The target is the copper-sensing transcriptional repressor CsoR from Clostridium.

Target sequence: MSQRDSKKDIQVRLRRIEGQVKGIEKMMDNDACCKEVLVQIAAVRAAINKVGTLILKNFAQECMIKEDATIEEEAKIDELLSTLTMFMK

Starting binder sequence: GDDDDDDDDVDDLIIELEFLLSLQEFILAFIIFLIKPYKREVKKAEAGNGDGSKESRRELRRKLRRSIIEALEIIQDLDDEAQEIVRALAQ

Folding the sequences together gives this model.
């Protein structure tokens, strides 16, 4: 699994999100109605969530790349469990 | 006017988006549910009480890896569906 290609994809998505956030700022400057702004906020939330789950997938793959259950590999599973729990709230 | 009120369509799309996000949370909780039994089996093996076979632990870890990756792929599919809803909201 190429971590470099995934990182580039994530960066592209983050740049798009930046543009979306700037677009929301312009909507506020133009007195867009609250419902229109909230729709765009929902769009940004969905885009950020996609980035988060992509990062989680990459992290899970790295934590589990080795099949041996050594102390070091089990610590990676513990990190995965802790990270998932944090990401969920 | 002769235009339909599209507030109900927007509300329906927002509800669907919230539902997709809730499904993601459920699937993430399911992944945690898969990891905890695995950790118990590894702990048993370290204490000499469970199946001590290296091949058995490798197979259990391989099954866990596959299940987690498949669950995360489902989450990615839900994200893709959410993006389609976002695109519809922008119309």
């Amino acid at each position: 699994m190429s971590q470099r290609d995934s990182k580039k994809d994530i960066q592209v998505r983050l740049r798009r999100i930046e543009g979306q956030v700037k677009g929301i700022e312009k909507m506020m400057d133009n007195d867009a109605c609250c419902k229109e702004v909230l729709v765009q906020i929902a769009a940004v939330r969905a885009a950020i969530n996609k980035v988060g789950t992509l990062i989680l997938k990459n992290f899970a793959q790295e934590c589990m790349i080795k099949e041996d259950a050594t102390i070091e590999e089990e610590a990676k599973i513990d990190e995965l469990l802790s990270t998932l729990t944090m990401f969920m709230k | 006017g002769d235009d339909d009120d599209d507030d109900d369509d927007v509300d329906d799309l927002i509800i669907e988006l919230e539902f997709l996000l809730s499904l993601q949370e459920f699937i993430l909780a399911f992944i945690i549910f898969l990891i905890k039994p695995y950790k118990r089996e590894v702990k048993k093996a370290e204490a000499g009480n469970g199946d001590g076979s290296k091949e058995s632990r490798r197979e259990l870890r391989r099954k866990l890896r596959r299940s987690i990756i498949e669950a995360l792929e489902i989450i990615q599919d839900l994200d893709d569906e959410a993006q389609e809803i976002v695109r519809a909201l922008a119309q």

All structures and binding outcomes described here are computed predictions, not experimental measurements.

The first mutant, L72F, is expected to be a stronger binder than the starting design. Leu72, on the binder's second helix, rests against only Lys57 of the target, whereas Phe72 also reaches Leu56 and Ala60. The larger ring probably helps by covering more of this helix's nonpolar surface. Nearby, the binder's Gln76 moves its hydrogen bonding from the target's Lys50 and Thr53 to Lys57. This mutant becomes the current lead.

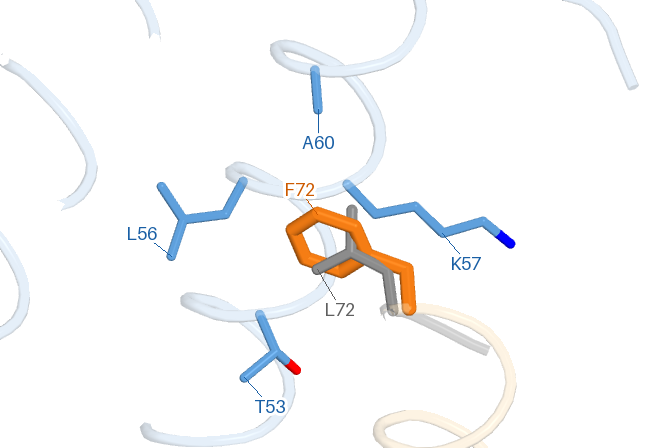
L72F beside the target's Thr53, Leu56, Lys57 and Ala60, with the old side chain in gray, the new one in orange and target residues in blue. The close-ups each come from a single predicted structure, whose polar contacts are dashed; only those that persist from model to model count as bonds in the text.

K39Y + F72D + D80E is predicted to diminish binding sharply, and the model cannot place this mutant reliably on the target. In the lead, the binder's Lys39 forms a salt bridge with the target's Asp78, while its Asp80 only grazes the target's Lys50. Tyrosine cannot supply the charge at position 39, and aspartate at 72 replaces a well-packed ring with a small carboxylate. Either change could be costly.

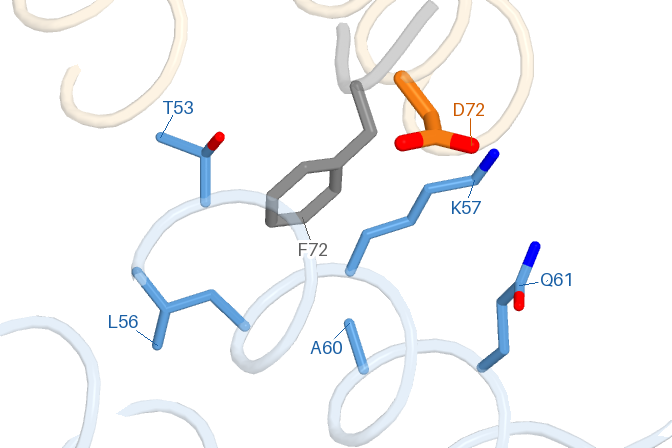
F72D laid onto the earlier design's pose, near the target's Leu56, Lys57 and Ala60.

The mutant Q24T + Y38T + Q76Y ranks far lower than the current lead and yields no dependable model of the complex. All three original side chains make hydrogen bonds to the target: Gln24 to Asn49, Tyr38 to Glu74 and Gln76 to Lys57. Tyr38, on the binder's first helix, also lies against the target's Ile77. Threonine may be too short to preserve such contacts, though the blame cannot be assigned to one substitution.

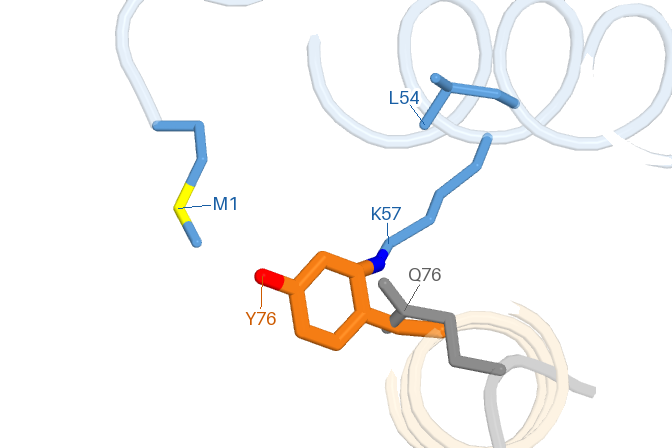
Q76Y with the target's Met1, Leu54 and Lys57.

Combining I14L + R61Y + Q83E is predicted to boost binding. Arg61 has salt bridges to the target's Glu73 and Glu74. Tyr61 gives these up but lies along the target's loop at Glu67, Asp68 and Ala69, keeping a hydrogen bond to the Lys66 backbone and contact with Glu73 and Ile77. Where Gln83 has no lasting partner, Glu83 pairs with the target's Arg13 and Lys50. Leu14, like the isoleucine before it, only brushes the target. The loop packing and the new charge pairs are both plausible sources of the gain, and all three substitutions pass into the current lead.

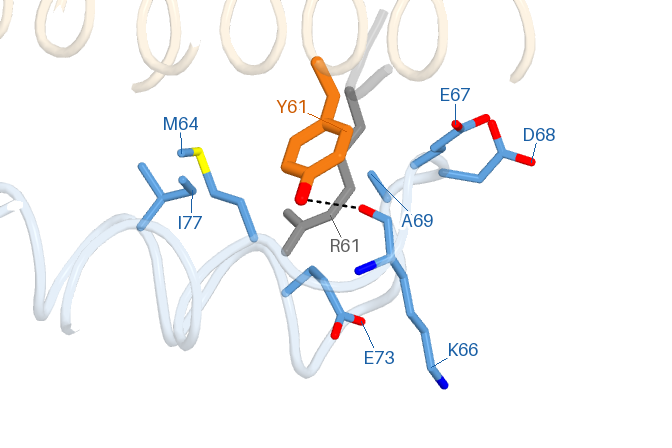
R61Y among the target's Met64, Lys66, Glu67, Asp68, Ala69, Glu73 and Ile77.

With L17R + R65M + E83Y, the design is expected to be a much weaker binder, and its position on the target is uncertain. Arginine brings a charge to the spot where Leu17 covers the target's Ala42 and Ala46. Methionine lacks the side-chain donors with which Arg65 can bond to the target's backbone at Met64 and Lys66. Tyrosine removes the charge that pairs Glu83 with the target's Arg13 and Lys50. Any of these mismatches may contribute.

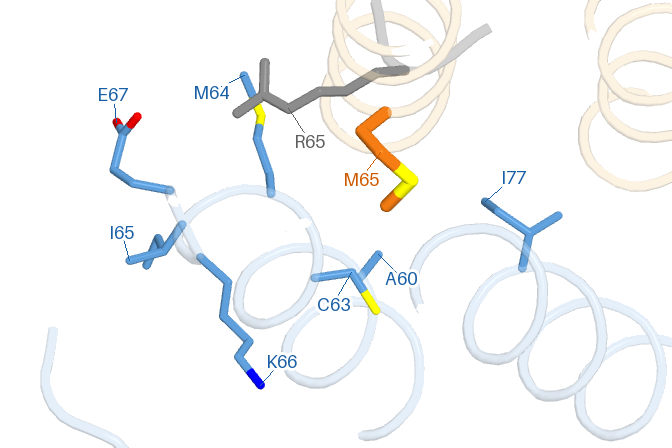
R65M beside the target's Met64, Ile65, Lys66 and Glu67.

E18G + I35R + E83R ranks lower than the lead. Glycine loses the salt bridge from Glu18 to the target's Arg45 and is also a poor helix former. Ile35 sits against the target's Leu80 and Leu81; Arg35 keeps Leu81 and gains a salt bridge to Asp78, but leaves Leu80. Arg83 finds no stable contact, as might be expected near a positive patch. The new charge pair apparently does not make up for these losses.

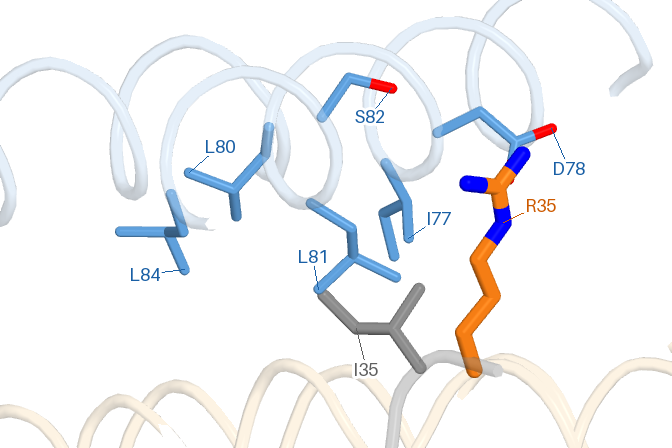
I35R with the target's Asp78, Leu80, Leu81 and Leu84.

The substitutions A29E + I69F + A90L give what is expected to be a stronger binder. Ala29 scarcely reaches the target's Met88, whereas the longer Glu29 rests against it. Ile69 and Ala90 have no persistent contacts in the lead, but Phe69 lies on the target's Gln61 and Met64, and Leu90 meets its Ala43. The binder's Glu25 and Tyr61 also pick up the target's Met88 and Met64, respectively. Larger side chains seem to fill unused space, although their separate shares are unknown. This mutant is now the current lead.

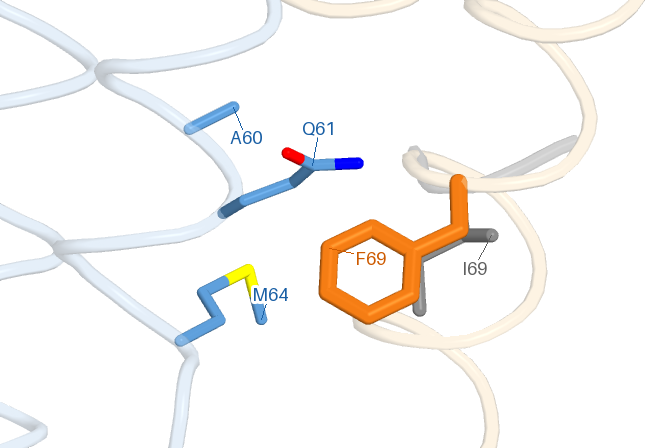
I69F next to the target's Ala60, Gln61 and Met64.

Q24V + R62K + Q76E leaves predicted binding about the same, so the lead is retained. Val24 loses the glutamine's hydrogen bond to the target's Asn49 and only skims Thr53. Lys62 preserves the arginine's salt bridge to the target's Asp68, and Glu76 turns a hydrogen bond with its Lys57 into a salt bridge. The bond to Asn49 thus appears dispensable, at least in this combination.

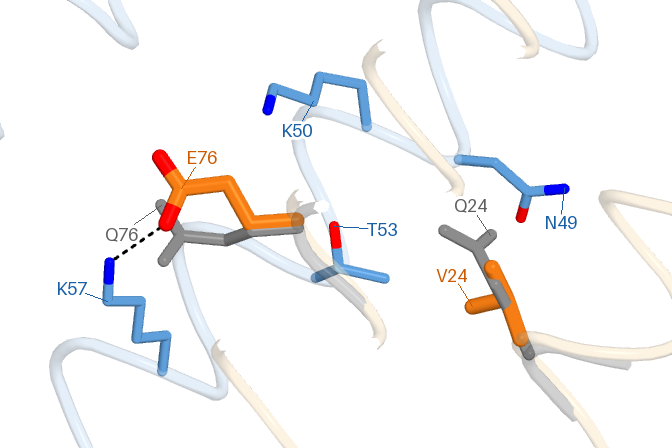
Q76E and Q24V with the target's Asn49, Lys50, Thr53 and Lys57.

I32V + Y61W + F69E is predicted to diminish binding. The shorter Val32 still touches the target's Leu81 and Leu84 but no longer reaches Met88, and Glu69 loses the ring's packing on Gln61 and Met64. Trp61 keeps the tyrosine's contacts and adds a hydrogen bond to the backbone of the target's Glu67. Lost nonpolar contact at 32 and 69 is the likelier cause, though a cost from the bulkier tryptophan cannot be excluded.

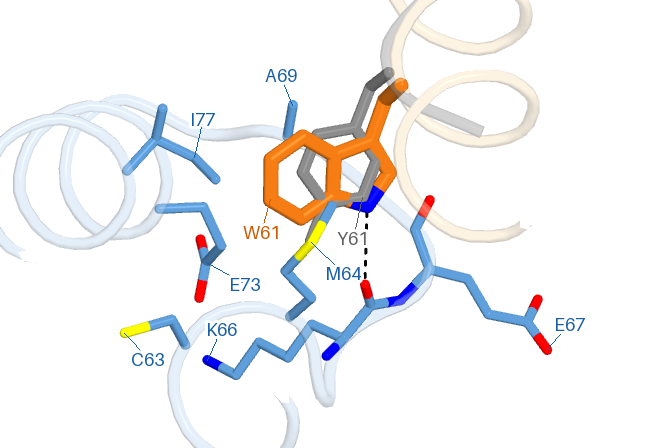
Y61W against the target's Met64, Lys66, Glu67, Ala69, Glu73 and Ile77.

The mutant L64R + F69I + I75Y is expected to be a far weaker binder, with no trustworthy bound arrangement. In the lead, the binder's Leu64 and Phe69 both contact the target's Met64, and its Ile75 rests on the target's Thr53. Isoleucine at 69 is compatible with a well-defined complex in earlier designs, so suspicion falls more on the charge at 64 or the added bulk at 75.

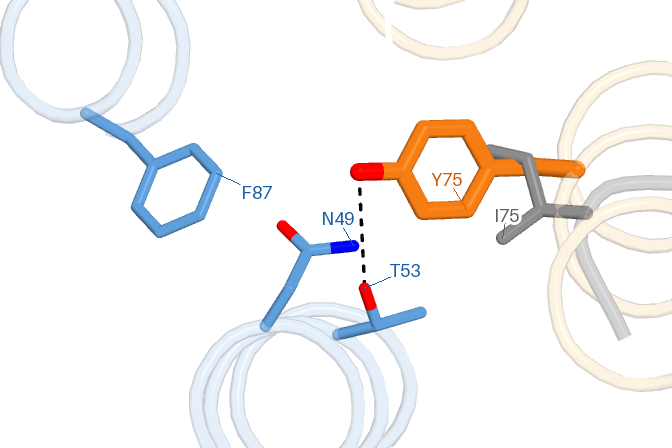
I75Y near the target's Asn49, Thr53 and Phe87.

On its own, E83D ranks about level with the current lead and is not adopted. The shorter aspartate keeps the salt bridge to the target's Lys50 but loses the one to Arg13. A negative charge within reach of Lys50 seems to be sufficient here.

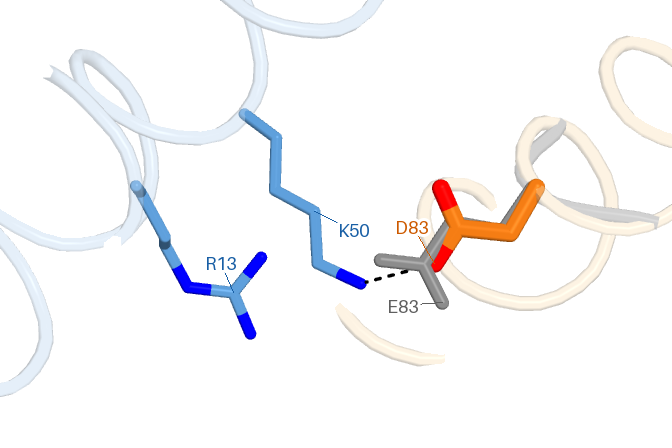
E83D with the target's Arg13 and Lys50.

I68V likewise makes little difference to predicted binding, and the lead stands. Valine contacts the target's Met64 just as isoleucine does, which suggests that the extra carbon adds little.

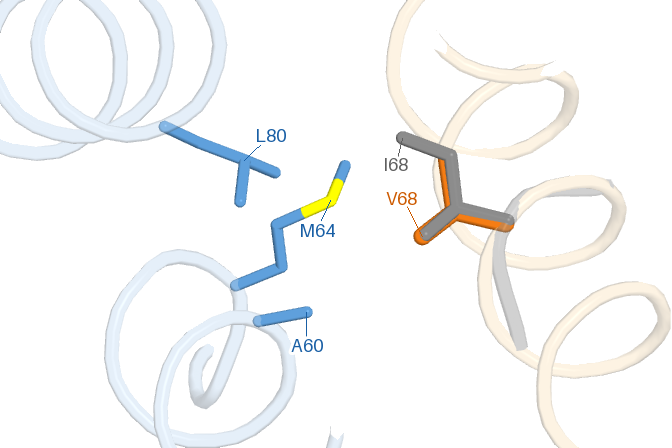
I68V beside the target's Ala60, Met64 and Leu80.

Y61A + L64H + L89M is expected to be a weaker binder. Alanine forfeits all of the tyrosine's contacts with the target's loop and with Glu73 and Ile77. His64 does not maintain the leucine's contact with the target's Met64, and Met89 only brushes the target's Val39, against which Leu89 sits firmly. The binder's Tyr38 also loses its hydrogen bond to the target's Glu74. Removing the ring at 61 is the most extensive loss, but it is not tested alone.

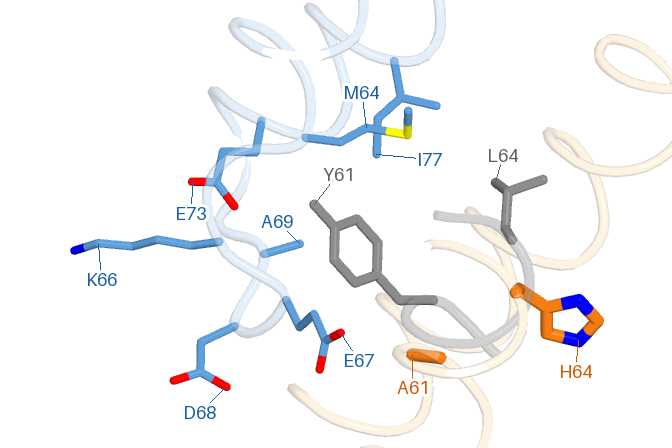
Y61A and L64H with the target's Met64, Lys66, Glu67, Asp68, Ala69, Glu73 and Ile77.

E29Q + Y38K + R65N ranks far lower than the lead. Gln29 lies on the target's Met88 as glutamate does, so that contact needs no charge. Lys38 fails to replace the tyrosine's contacts with the target's Glu74 and Ile77, despite a charge complementary to Glu74. Asn65 still touches the target's Met64 but loses the arginine's hydrogen bonds to the backbone of Met64, Ile65 and Lys66. The binder's Tyr61 loses its backbone bond too, suggesting a looser hold on the whole loop.

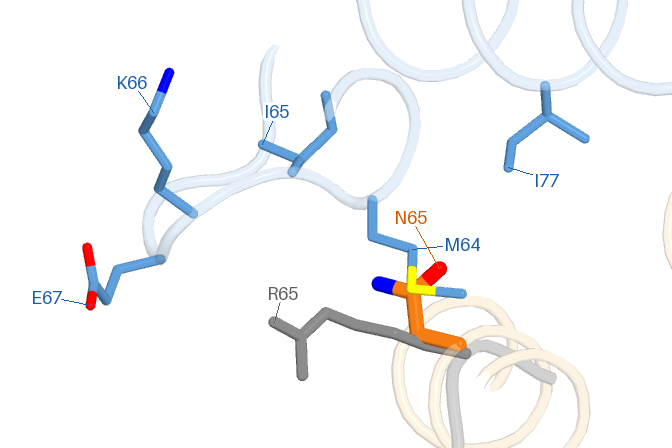
R65N beside the target's Met64, Ile65, Lys66 and Glu67.

The single substitution E46R is predicted to leave binding essentially unchanged and is not kept. Glu46 has no steady partner, while Arg46 forms a salt bridge with the target's Glu74. However, the binder's Tyr38 loses its hydrogen bond and packing with that same glutamate, so one interaction may simply replace another.

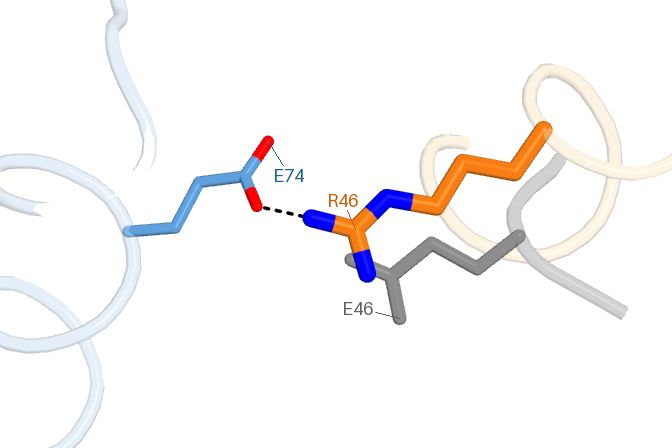
E46R with the target's Glu74.

L23Q ranks about the same as the lead, which stays in place. Neither leucine nor glutamine makes a sustained contact with the target, consistent with a position outside the interface that tolerates a polar side chain.

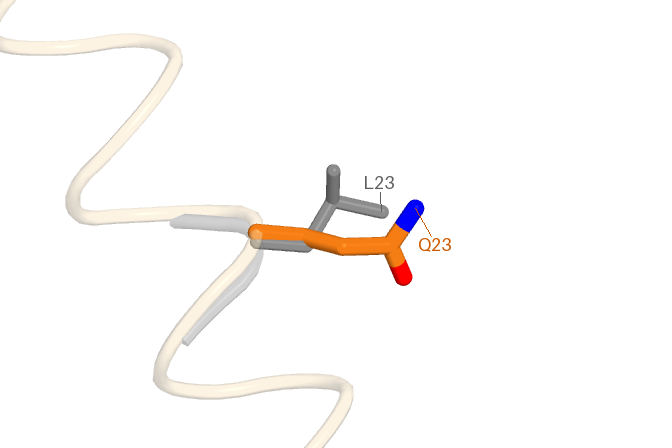
L23Q, with no target residue close enough to be drawn.

With R65K, the design is expected to bind about as well as before, and the lead keeps its arginine. Lysine retains hydrogen bonds to the target's backbone at Met64 and Lys66, loses the one at Ile65, and forms a salt bridge with Glu67. A long, positively charged donor of either kind appears to suit this loop.

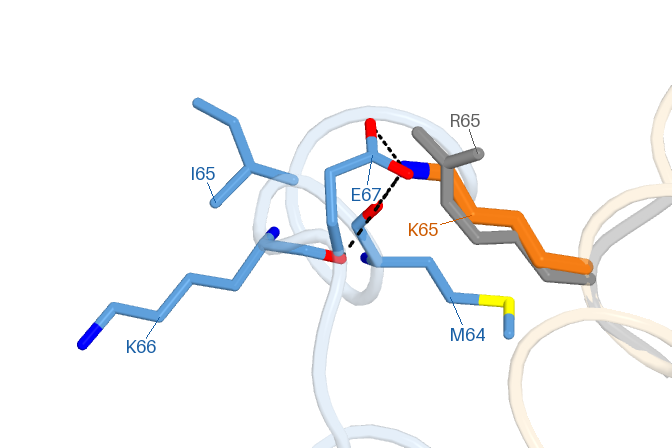
R65K with the target's Met64, Ile65, Lys66 and Glu67.

I35L + R65H + E83I is predicted to diminish binding. Leu35 keeps the isoleucine's contacts with the target's Leu80 and Leu81 and adds Ile77. Of the arginine's backbone hydrogen bonds, His65 preserves only the one to the target's Met64. Ile83 loses the salt bridges to the target's Arg13 and Lys50, and the binder's Asp80 and Tyr38 let go of Lys50 and Glu74, respectively. These polar losses probably outweigh the extra packing.

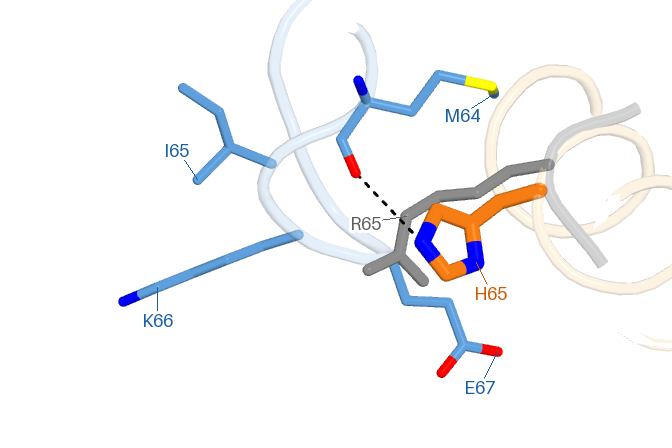
R65H with the target's Met64, Ile65, Lys66 and Glu67.

L17V + Y38Q + E83H is expected to be a much weaker binder, and none of its new side chains holds a stable contact. Val17 falls short of the target's Ala42 and Ala46, Gln38 loses Glu74 and Ile77, and His83 loses Arg13 and Lys50. Every mutant that replaces Tyr38 ranks far lower, which points to the value of its ring, although each carries other substitutions as well.

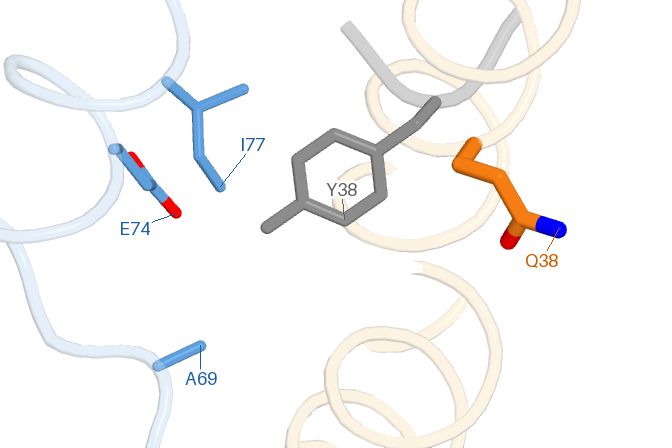
Y38Q near the target's Ala69, Glu74 and Ile77.

The best design overall is therefore the current lead, I14L + A29E + R61Y + I69F + L72F + Q83E + A90L. It ranks far higher than the starting design, and its interface is modelled with confidence.

Final binder sequence: GDDDDDDDDVDDLLIELEFLLSLQEFILEFIIFLIKPYKREVKKAEAGNGDGSKESRRELYRKLRRSIFEAFEIIQDLDDEAEEIVRALLQ

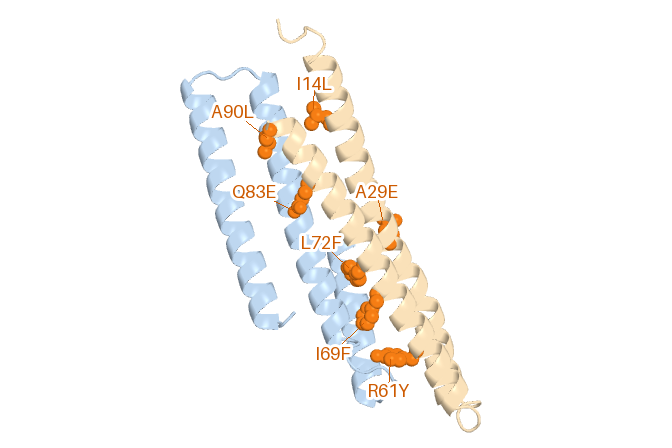
The whole final complex, with the target in pale blue, the binder in pale orange and the side chains that differ from the start as orange spheres.

Against CsoR, the predictions favor broad nonpolar coverage from both binder helices. On the first, Leu28, Ile31, Ile32 and Ile35 cover the target's Leu80, Leu81, Leu84, Phe87 and Met88, while Leu17 covers Ala42 and Ala46 and Tyr38 engages Glu74 and Ile77. On the second, aromatic rings are favored at 72 against the target's Leu56, Lys57 and Ala60, at 69 against Gln61 and Met64, and at 61 along the loop. Of these rings, only Phe72 shows its predicted benefit in isolation.

Among polar contacts, the predictions favor arginine or lysine at binder position 65 to bond to the loop backbone, and glutamate or aspartate at 83 facing the target's Lys50. Binder positions 23, 46 and 68 tolerate the substitutions tried. Judging from combined mutants, the changes to avoid are replacing Tyr38, removing the acid at 83, shortening the donor at 65, and putting small or charged side chains at nonpolar contacts such as 17, 64, 69 and 72. An added salt bridge is not enough to raise predicted binding when it displaces an existing contact.